# Editing a minibinder against an AAA ATPase

The target is an AAA ATPase from the Terrabacteria group, or possibly one domain of it.

Target sequence: MIISEVSQGQKAPYSVSGTVLTVGTVAIDLQERQQSVQNVVNVCLDNQLQTMAEGLGAWYVATIVIPPRQRQLTPTGELDEDENEIMTEIGLPLDTNRVELRLWGLPQAYNQESIPEESNEEVSE

Starting binder sequence: SRIEELRAMLKAFEKLMDSDGVPEIIANPAEAIIHQFKELIRVIEESEDDDDEEEEEEEEEEQFEKVKGAAQQLFAKLLEKFKSSSSSS

Modelled complex:
Amino acid sequence: MIISEVSQGQKAPYSVSGTVLTVGTVAIDLQERQQSVQNVVNVCLDNQLQTMAEGLGAWYVATIVIPPRQRQLTPTGELDEDENEIMTEIGLPLDTNRVELRLWGLPQAYNQESIPEESNEEVSE
Amino acid sequence: SRIEELRAMLKAFEKLMDSDGVPEIIANPAEAIIHQFKELIRVIEESEDDDDEEEEEEEEEEQFEKVKGAAQQLFAKLLEKFKSSSSSS
Repeated sequence: MIISEVSQGQKAPYSVSGTVLTVGTVAIDLQERQQSVQNVVNVCLDNQLQTMAEGLGAWYVATIVIPPRQRQLTPTGELDEDENEIMTEIGLPLDTNRVELRLWGLPQAYNQESIPEESNEEVSE
Repeated sequence: SRIEELRAMLKAFEKLMDSDGVPEIIANPAEAIIHQFKELIRVIEESEDDDDEEEEEEEEEEQFEKVKGAAQQLFAKLLEKFKSSSSSS
């Protein structure tokens, strides 16, 4: 997988298991999403900068660039009526090494909601 | 001419980013949209000698509409910013 860190800052955690890429809380089956043309999938935060979801949003966390499906012409072993080899196209499985993952830094607001008991010592606020 | 429209939109976004003091909440989505415009232009240029498979045309149009939708969303947020500047004190 090609990793591009576009901006500075802490990035969302990510992992790949088989053909499934997980970014933060969002899981994307890369093989299922692969098309005959390049497919760009975005992971964004909502307007509150708190919830990650696939699709359009207020803040881009990640952009996944899934390459087009590769196809291979393969002889069938048969001949047509002009005695030329009959060819067929076979779709190849996704090569996850060709997928690009672009990552932006998370906004500061995203991290602040998870601050726990820090205000216990500064209770007079 | 589809390429020419994309190049014009790309230039508009690049000019926006050349403004002074672009907030990060605008800069992040603008940069993502610029990247996607550039990718779409590249894909179209590489496919000019392609076959005319109907499936590829539908999928290419879907990708174009994704980027256009993202651009429209960002423009709407910019318009809200300009409206909020009418407050005085």

All structures and binding outcomes here are computed predictions, and none has been measured.

## Helices 2 and 3 against the target's loops and strands

What happens when the binder takes Q36E in helix 2 and E58G in helix 3?

The variant is predicted to bind far worse, and it cannot be placed reliably on the target. Binder Gln36 originally rests against target Val40 and hydrogen-bonds to target Asn42, while binder Glu58 has no steady contact. A partly buried charge could be costly, and glycine could weaken the helix, but their effects cannot be separated.

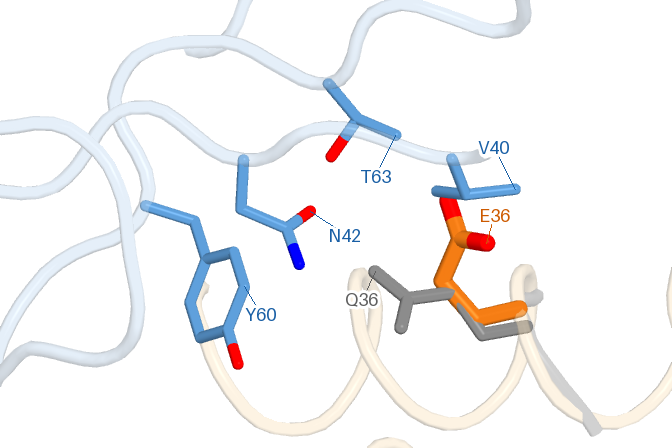
Q36E laid onto the earlier pose, with the old side chain gray, the new one orange, and target Val40, Asn42, Tyr60 and Thr63 blue. Throughout, dashed lines are the polar contacts of just the one model drawn; the discussion ignores those that don't recur across predictions.

How do E59R and Q73H, both in helix 3, fare?

Together they are predicted to diminish binding greatly, again leaving no dependable pose. Binder Glu59 lies along the target's Gln35–Val37 loop and hydrogen-bonds to its backbone, whereas binder Gln73 only grazes target Leu56. Arginine cannot accept hydrogen bonds as glutamate does, a plausible cause, though neither edit is tested alone.

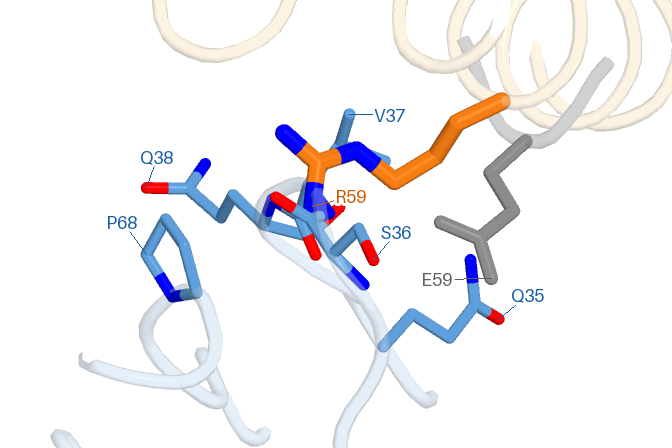
E59R laid onto the earlier pose, near target Gln35, Ser36, Val37 and Gln38.

What about N28Q in helix 2 with E60I in helix 3?

This variant is predicted to bind better. Binder Gln28 keeps the asparagine's contacts with target Trp59 and Tyr60, including the hydrogen bond to the latter's backbone, and also reaches target Trp104. Binder Ile60 settles against target Val37, which glutamate hardly reached, pairing two nonpolar side chains. Either edit may supply the gain, and both are carried forward into the working design, the best so far.

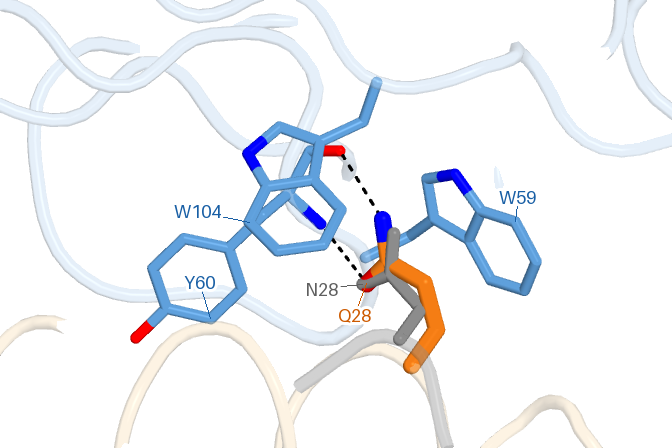
N28Q beside target Trp59, Tyr60 and Trp104.

Does shortening an acidic side chain in helix 3, with E55D, matter?

Predicted binding stays about the same, so the edit is not kept. Binder Glu55 touches and hydrogen-bonds to target Ser36, which the shorter aspartate only brushes. That bond seems to contribute little.

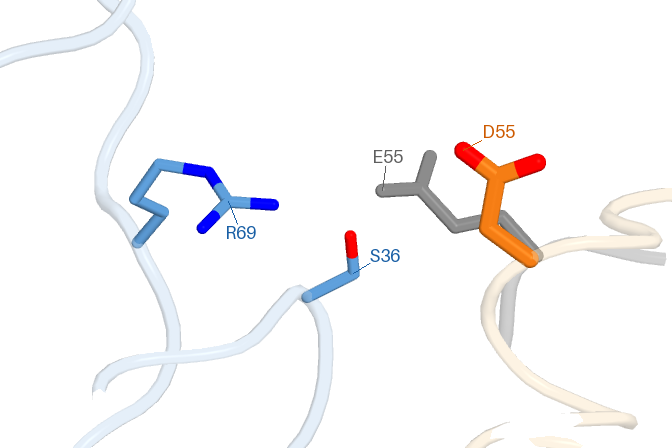
E55D with target Ser36 and Arg69.

What does the same swap do in helix 2, as E24D?

The variant is predicted to bind about as well as the working design, which keeps Glu24. Both side chains lean on target Trp59, suggesting that this contact tolerates either length.

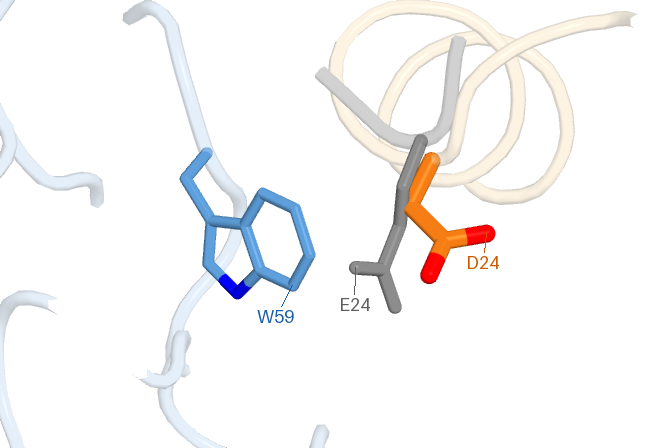
E24D next to target Trp59.

## Around the target's Val37 and Gln38

How does the binder respond to V43I in helix 2 and A70H in helix 3?

It is predicted to bind worse. Binder Ile43 adds target Gln38 to the valine's contact with target Val37. Binder His70 stays against target Leu56, as alanine does, and gains a hydrogen bond to target Tyr60. These added contacts do not explain the decline, although the larger side chains may fit less comfortably.

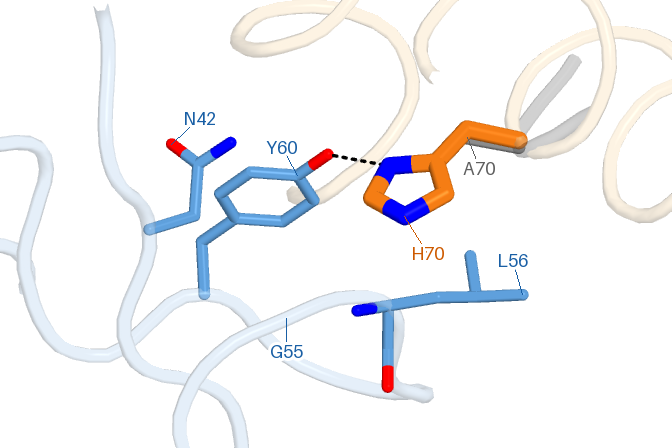
A70H among target Asn42, Gly55, Leu56 and Tyr60.

What follows from Q63D in helix 3?

This edit alone is predicted to diminish binding sharply, and no reliable pose emerges. Binder Gln63 hydrogen-bonds to target Gln35 and the backbone of target Gln38. Aspartate is shorter, charged and unable to donate a side-chain hydrogen bond, so it probably cannot stand in for the amide.

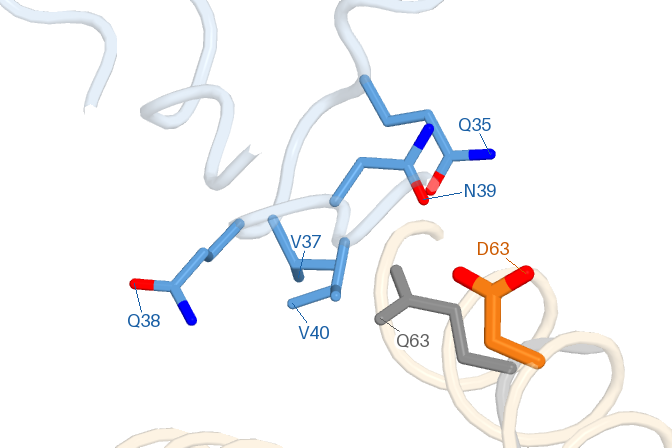
Q63D laid onto the earlier pose, with target Gln35, Val37, Gln38, Asn39 and Val40.

And if helix 2 takes V43R?

The variant is predicted to bind much worse. Binder Val43 sits against target Val37, while arginine merely skims target Gln38. Binder Glu59 also loses its hydrogen bond to the backbone of target Ser36. A long, charged side chain here appears to unsettle the fit along this loop.

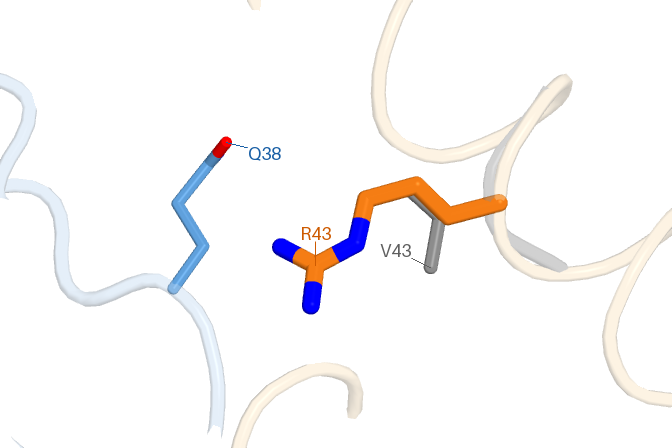
V43R near target Gln38, with the old binder laid onto the new pose.

What is the effect of E39L, one turn earlier in helix 2?

It is predicted to boost binding, and it joins the working design. Binder Glu39 offers only a hydrogen bond to target Gln38. Leucine bonds to that residue through its backbone and nestles its side chain against target Val40, Val65 and Arg102. The valines and the arginine's carbon stem likely form a patch that suits a hydrophobic partner.

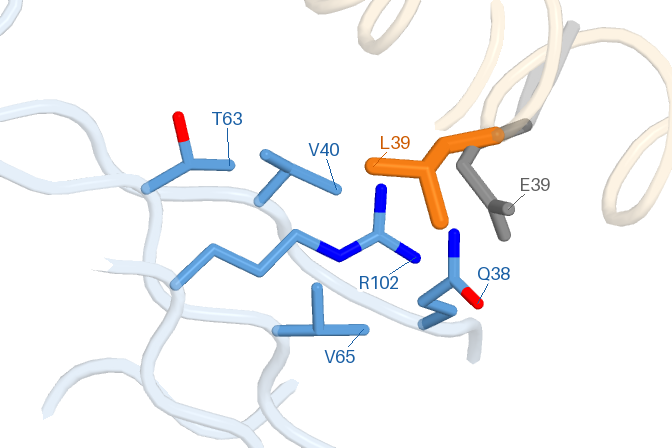
E39L with target Gln38, Val40, Thr63, Val65 and Arg102.

## Helix 1 and the far end of helix 3

Does A8R in helix 1 change anything?

Predicted binding is essentially unchanged, and the edit is left behind. Neither alanine nor arginine at this binder position has a lasting contact with the target.

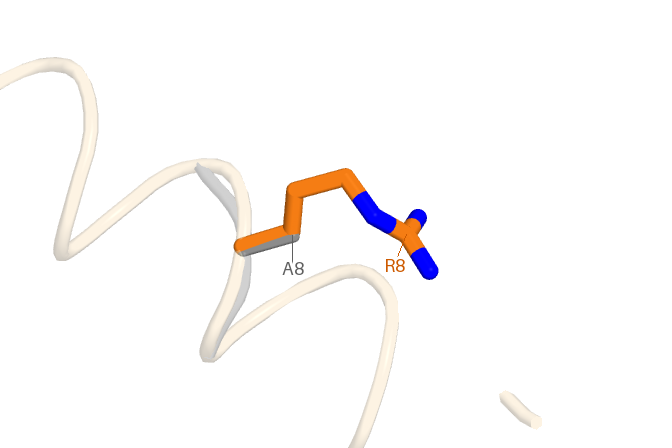
A8R, with no target residue close enough to draw.

What comes of pairing L10Y in helix 1 with K77R in helix 3?

The pair is predicted to diminish binding. Binder position 10 has no steady contact before or after, and position 77 trades a faint touch on target Asn47 for one on target Ala58. Elsewhere, binder Leu39 loses target Val65, and binder Gln63 loses its bond to the backbone of target Val40. The effect may be indirect, perhaps through tyrosine altering how the binder's helices sit together.

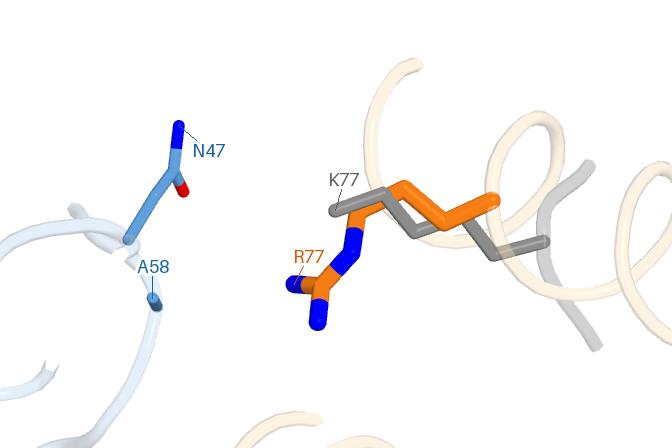
K77R near target Asn47 and Ala58.

How does A70Q in helix 3 do?

This variant is predicted to bind worse. Binder Gln70 keeps the alanine's contact with target Leu56 and adds a hydrogen bond to the backbone of target Gly57, while binder Pro29 loses touch with target Ala58. Along with the earlier histidine variant, this suggests that position 70 prefers a small residue, even when a larger one offers a hydrogen bond.

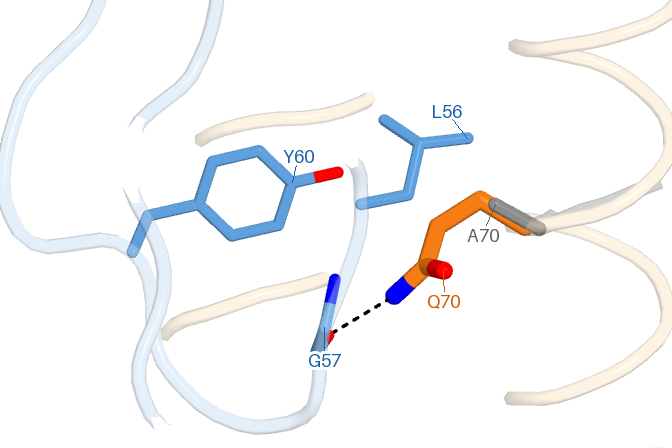
A70Q beside target Leu56, Gly57 and Tyr60.

## The target's valines and its Leu56–Ala58 stretch

What happens with L39N in helix 2 and I60M in helix 3?

The binder is predicted to bind worse with them. Its Asn39 makes only glancing contact with target Gln38, Val40 and Val65, where leucine fits closely, while its Met60 still meets target Val37 as isoleucine does. Lost hydrophobic contact at position 39 is the likelier cause, given the E39L result, but methionine may contribute.

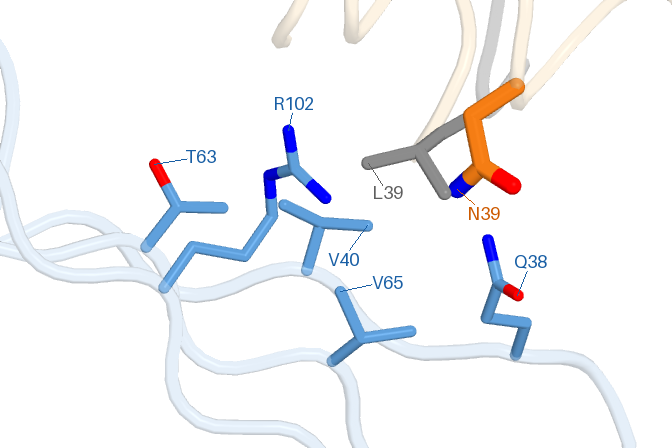
L39N with target Gln38, Val40, Thr63, Val65 and Arg102.

Where do Q73Y and K77R, both in helix 3, leave the design?

Predicted binding is about level, and neither edit is kept. Binder Gln73 has no steady contact, whereas tyrosine hydrogen-bonds to target Asn47 and lies against target Gly57. Binder Arg77 replaces a light touch on target Asn47 with a hydrogen bond to the backbone of target Ala58. Losses elsewhere, such as binder His35 leaving target Val6 and Trp104, may offset these gains.

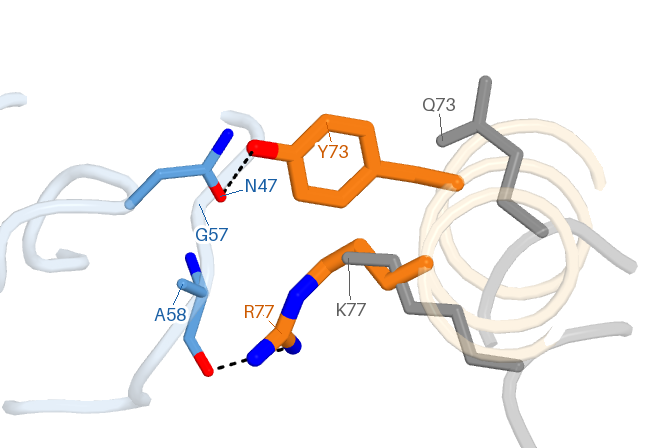
Q73Y and K77R with target Asn47, Gly57 and Ala58.

What if helix 3 carries Q63T and K66Y?

These edits are predicted to diminish binding greatly. Binder Gln63 hydrogen-bonds to the backbone of target Gln38 and Val40, but threonine holds no steady contact. Binder Tyr66 bonds to target Asn42 and presses on target Leu56, which lysine only grazes. As with Q63D, a shorter residue at 63 seems unable to reach the target backbone, though the bulky tyrosine could share the blame.

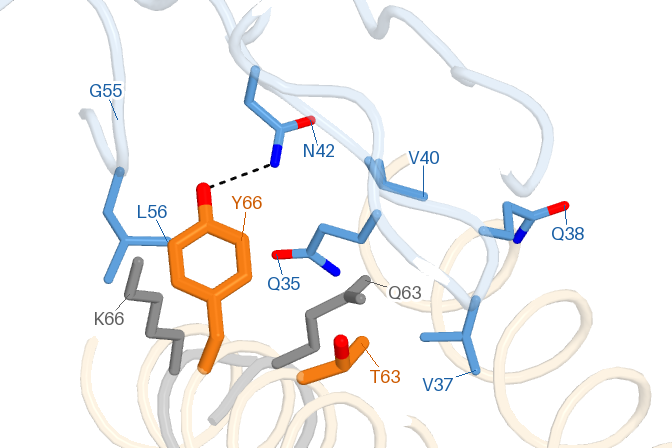
Q63T and K66Y, with target residues including Gln38, Val40, Asn42 and Leu56.

## From the target's Ser36 loop to its aromatic patch

How does E55L, early in helix 3, turn out?

The variant is predicted to bind worse. Leucine touches target Ser36 but gives up the glutamate's hydrogen bond to it. Since E55D also loses that bond with little effect, the bond alone is an unlikely explanation. This binder position may instead favor an acidic or polar side chain.

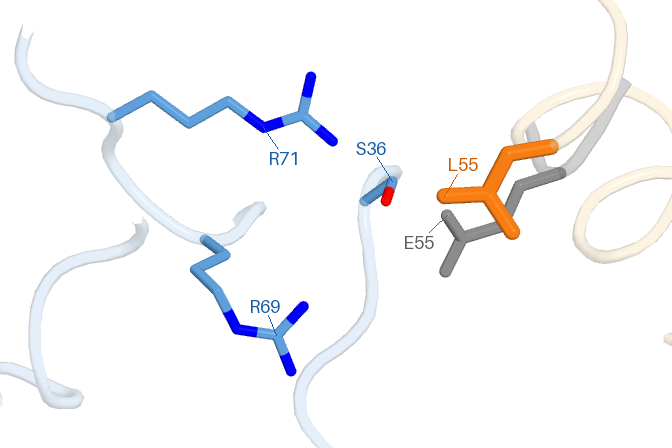
E55L near target Ser36, Arg69 and Arg71.

What do P29R and A32I do in helix 2?

They are predicted to diminish binding steeply. Binder Arg29 retains the proline's contacts with target Ala58 and Tyr60 and adds a hydrogen bond to the former's backbone. Binder Ile32, like alanine, meets target Tyr60 and Trp104. However, binder Glu24 leaves target Trp59, and binder His35 loses its bond to target Arg102. Extra bulk at either position may keep the helix from seating closely.

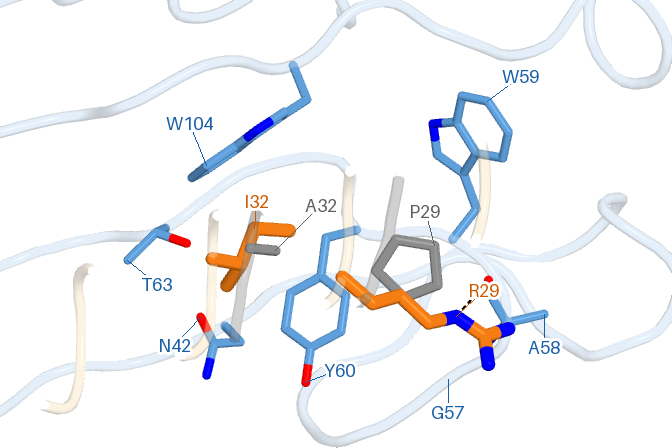
P29R and A32I, with target residues including Ala58, Trp59, Tyr60 and Trp104.

How about Q36Y in helix 2 with E56Y in helix 3?

This variant is predicted to bind far worse, and its pose shifts. Binder Gln36 hydrogen-bonds to target Asn42 and Thr63, and binder Glu56 rests on target Val37, but neither tyrosine finds a steady partner. Binder Leu39 also parts from target Val40. One or both rings may be too large for the original arrangement.

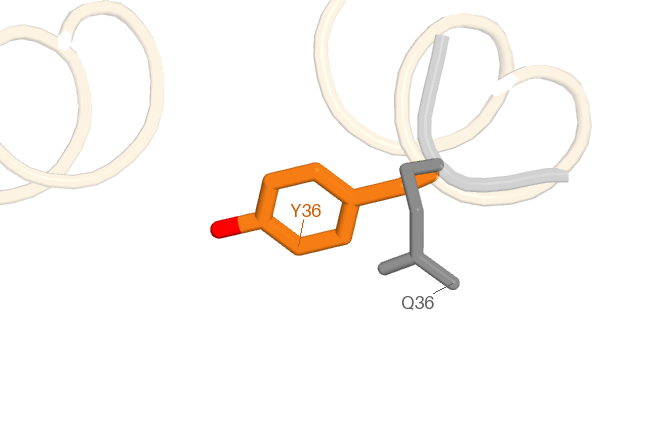
Q36Y, with the old binder laid onto the new pose and no target residue near enough to draw.

## The binder loop before helix 3

What does E53S bring to this loop?

It makes no appreciable difference to predicted binding, and the working design keeps Glu53. Neither glutamate nor serine here engages the target steadily.

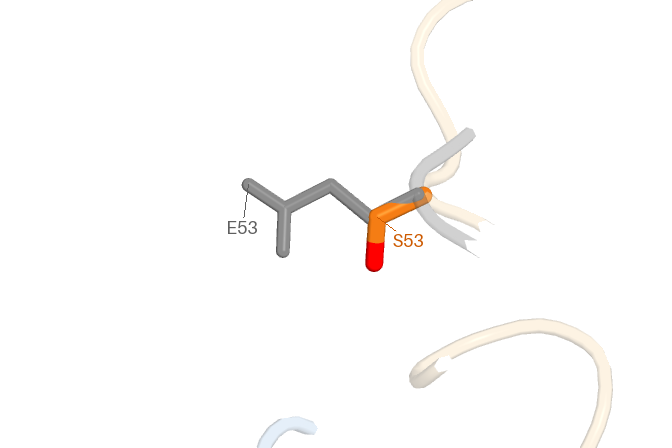
E53S, with no target residue within drawing range.

## The interface as a whole

Which design comes out best?

The working design carrying N28Q, E39L and E60I does. It is predicted to bind far better than the starting design, and its interface is modelled with confidence.

Final binder sequence: SRIEELRAMLKAFEKLMDSDGVPEIIAQPAEAIIHQFKLLIRVIEESEDDDDEEEEEEEIEEQFEKVKGAAQQLFAKLLEKFKSSSSSS

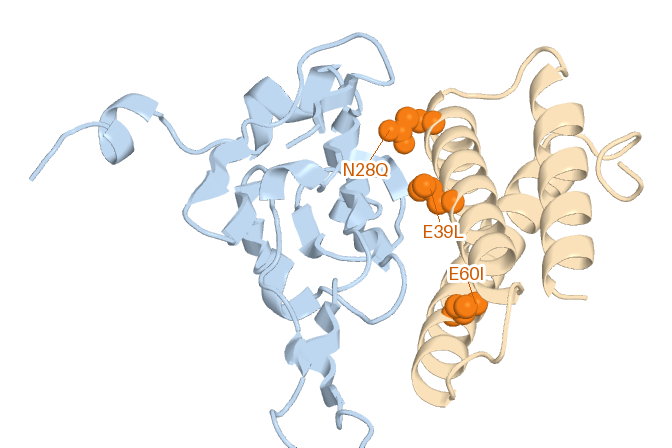
The whole final complex, with the target pale blue, the binder pale orange and the side chains that differ from the start as orange spheres.

What does this target want from a binder?

The predictions favor hydrophobic side chains against the target's valines. The clearest case is binder Leu39, on target Val40 and Val65. Binder Ile60 on target Val37 and binder Gln28 on target Trp59 and Tyr60 are favored as a pair.

They also favor polar side chains long enough to reach the target's loop and strands. Binder Gln63, which bonds to the backbone of target Gln38 and Val40, has the most direct support. Paired edits suggest keeping binder Glu59 for the backbone of target Ser36 and Val37, and binder Gln36 for target Asn42 and Thr63.

Where the helices lie close to the target, the predictions lean toward compact residues: binder Pro29, Ala32, Val43 and Ala70. They argue against arginine at binder position 43, leucine at 55, a shorter side chain at 63, and added bulk at 70, even when it brings a new hydrogen bond.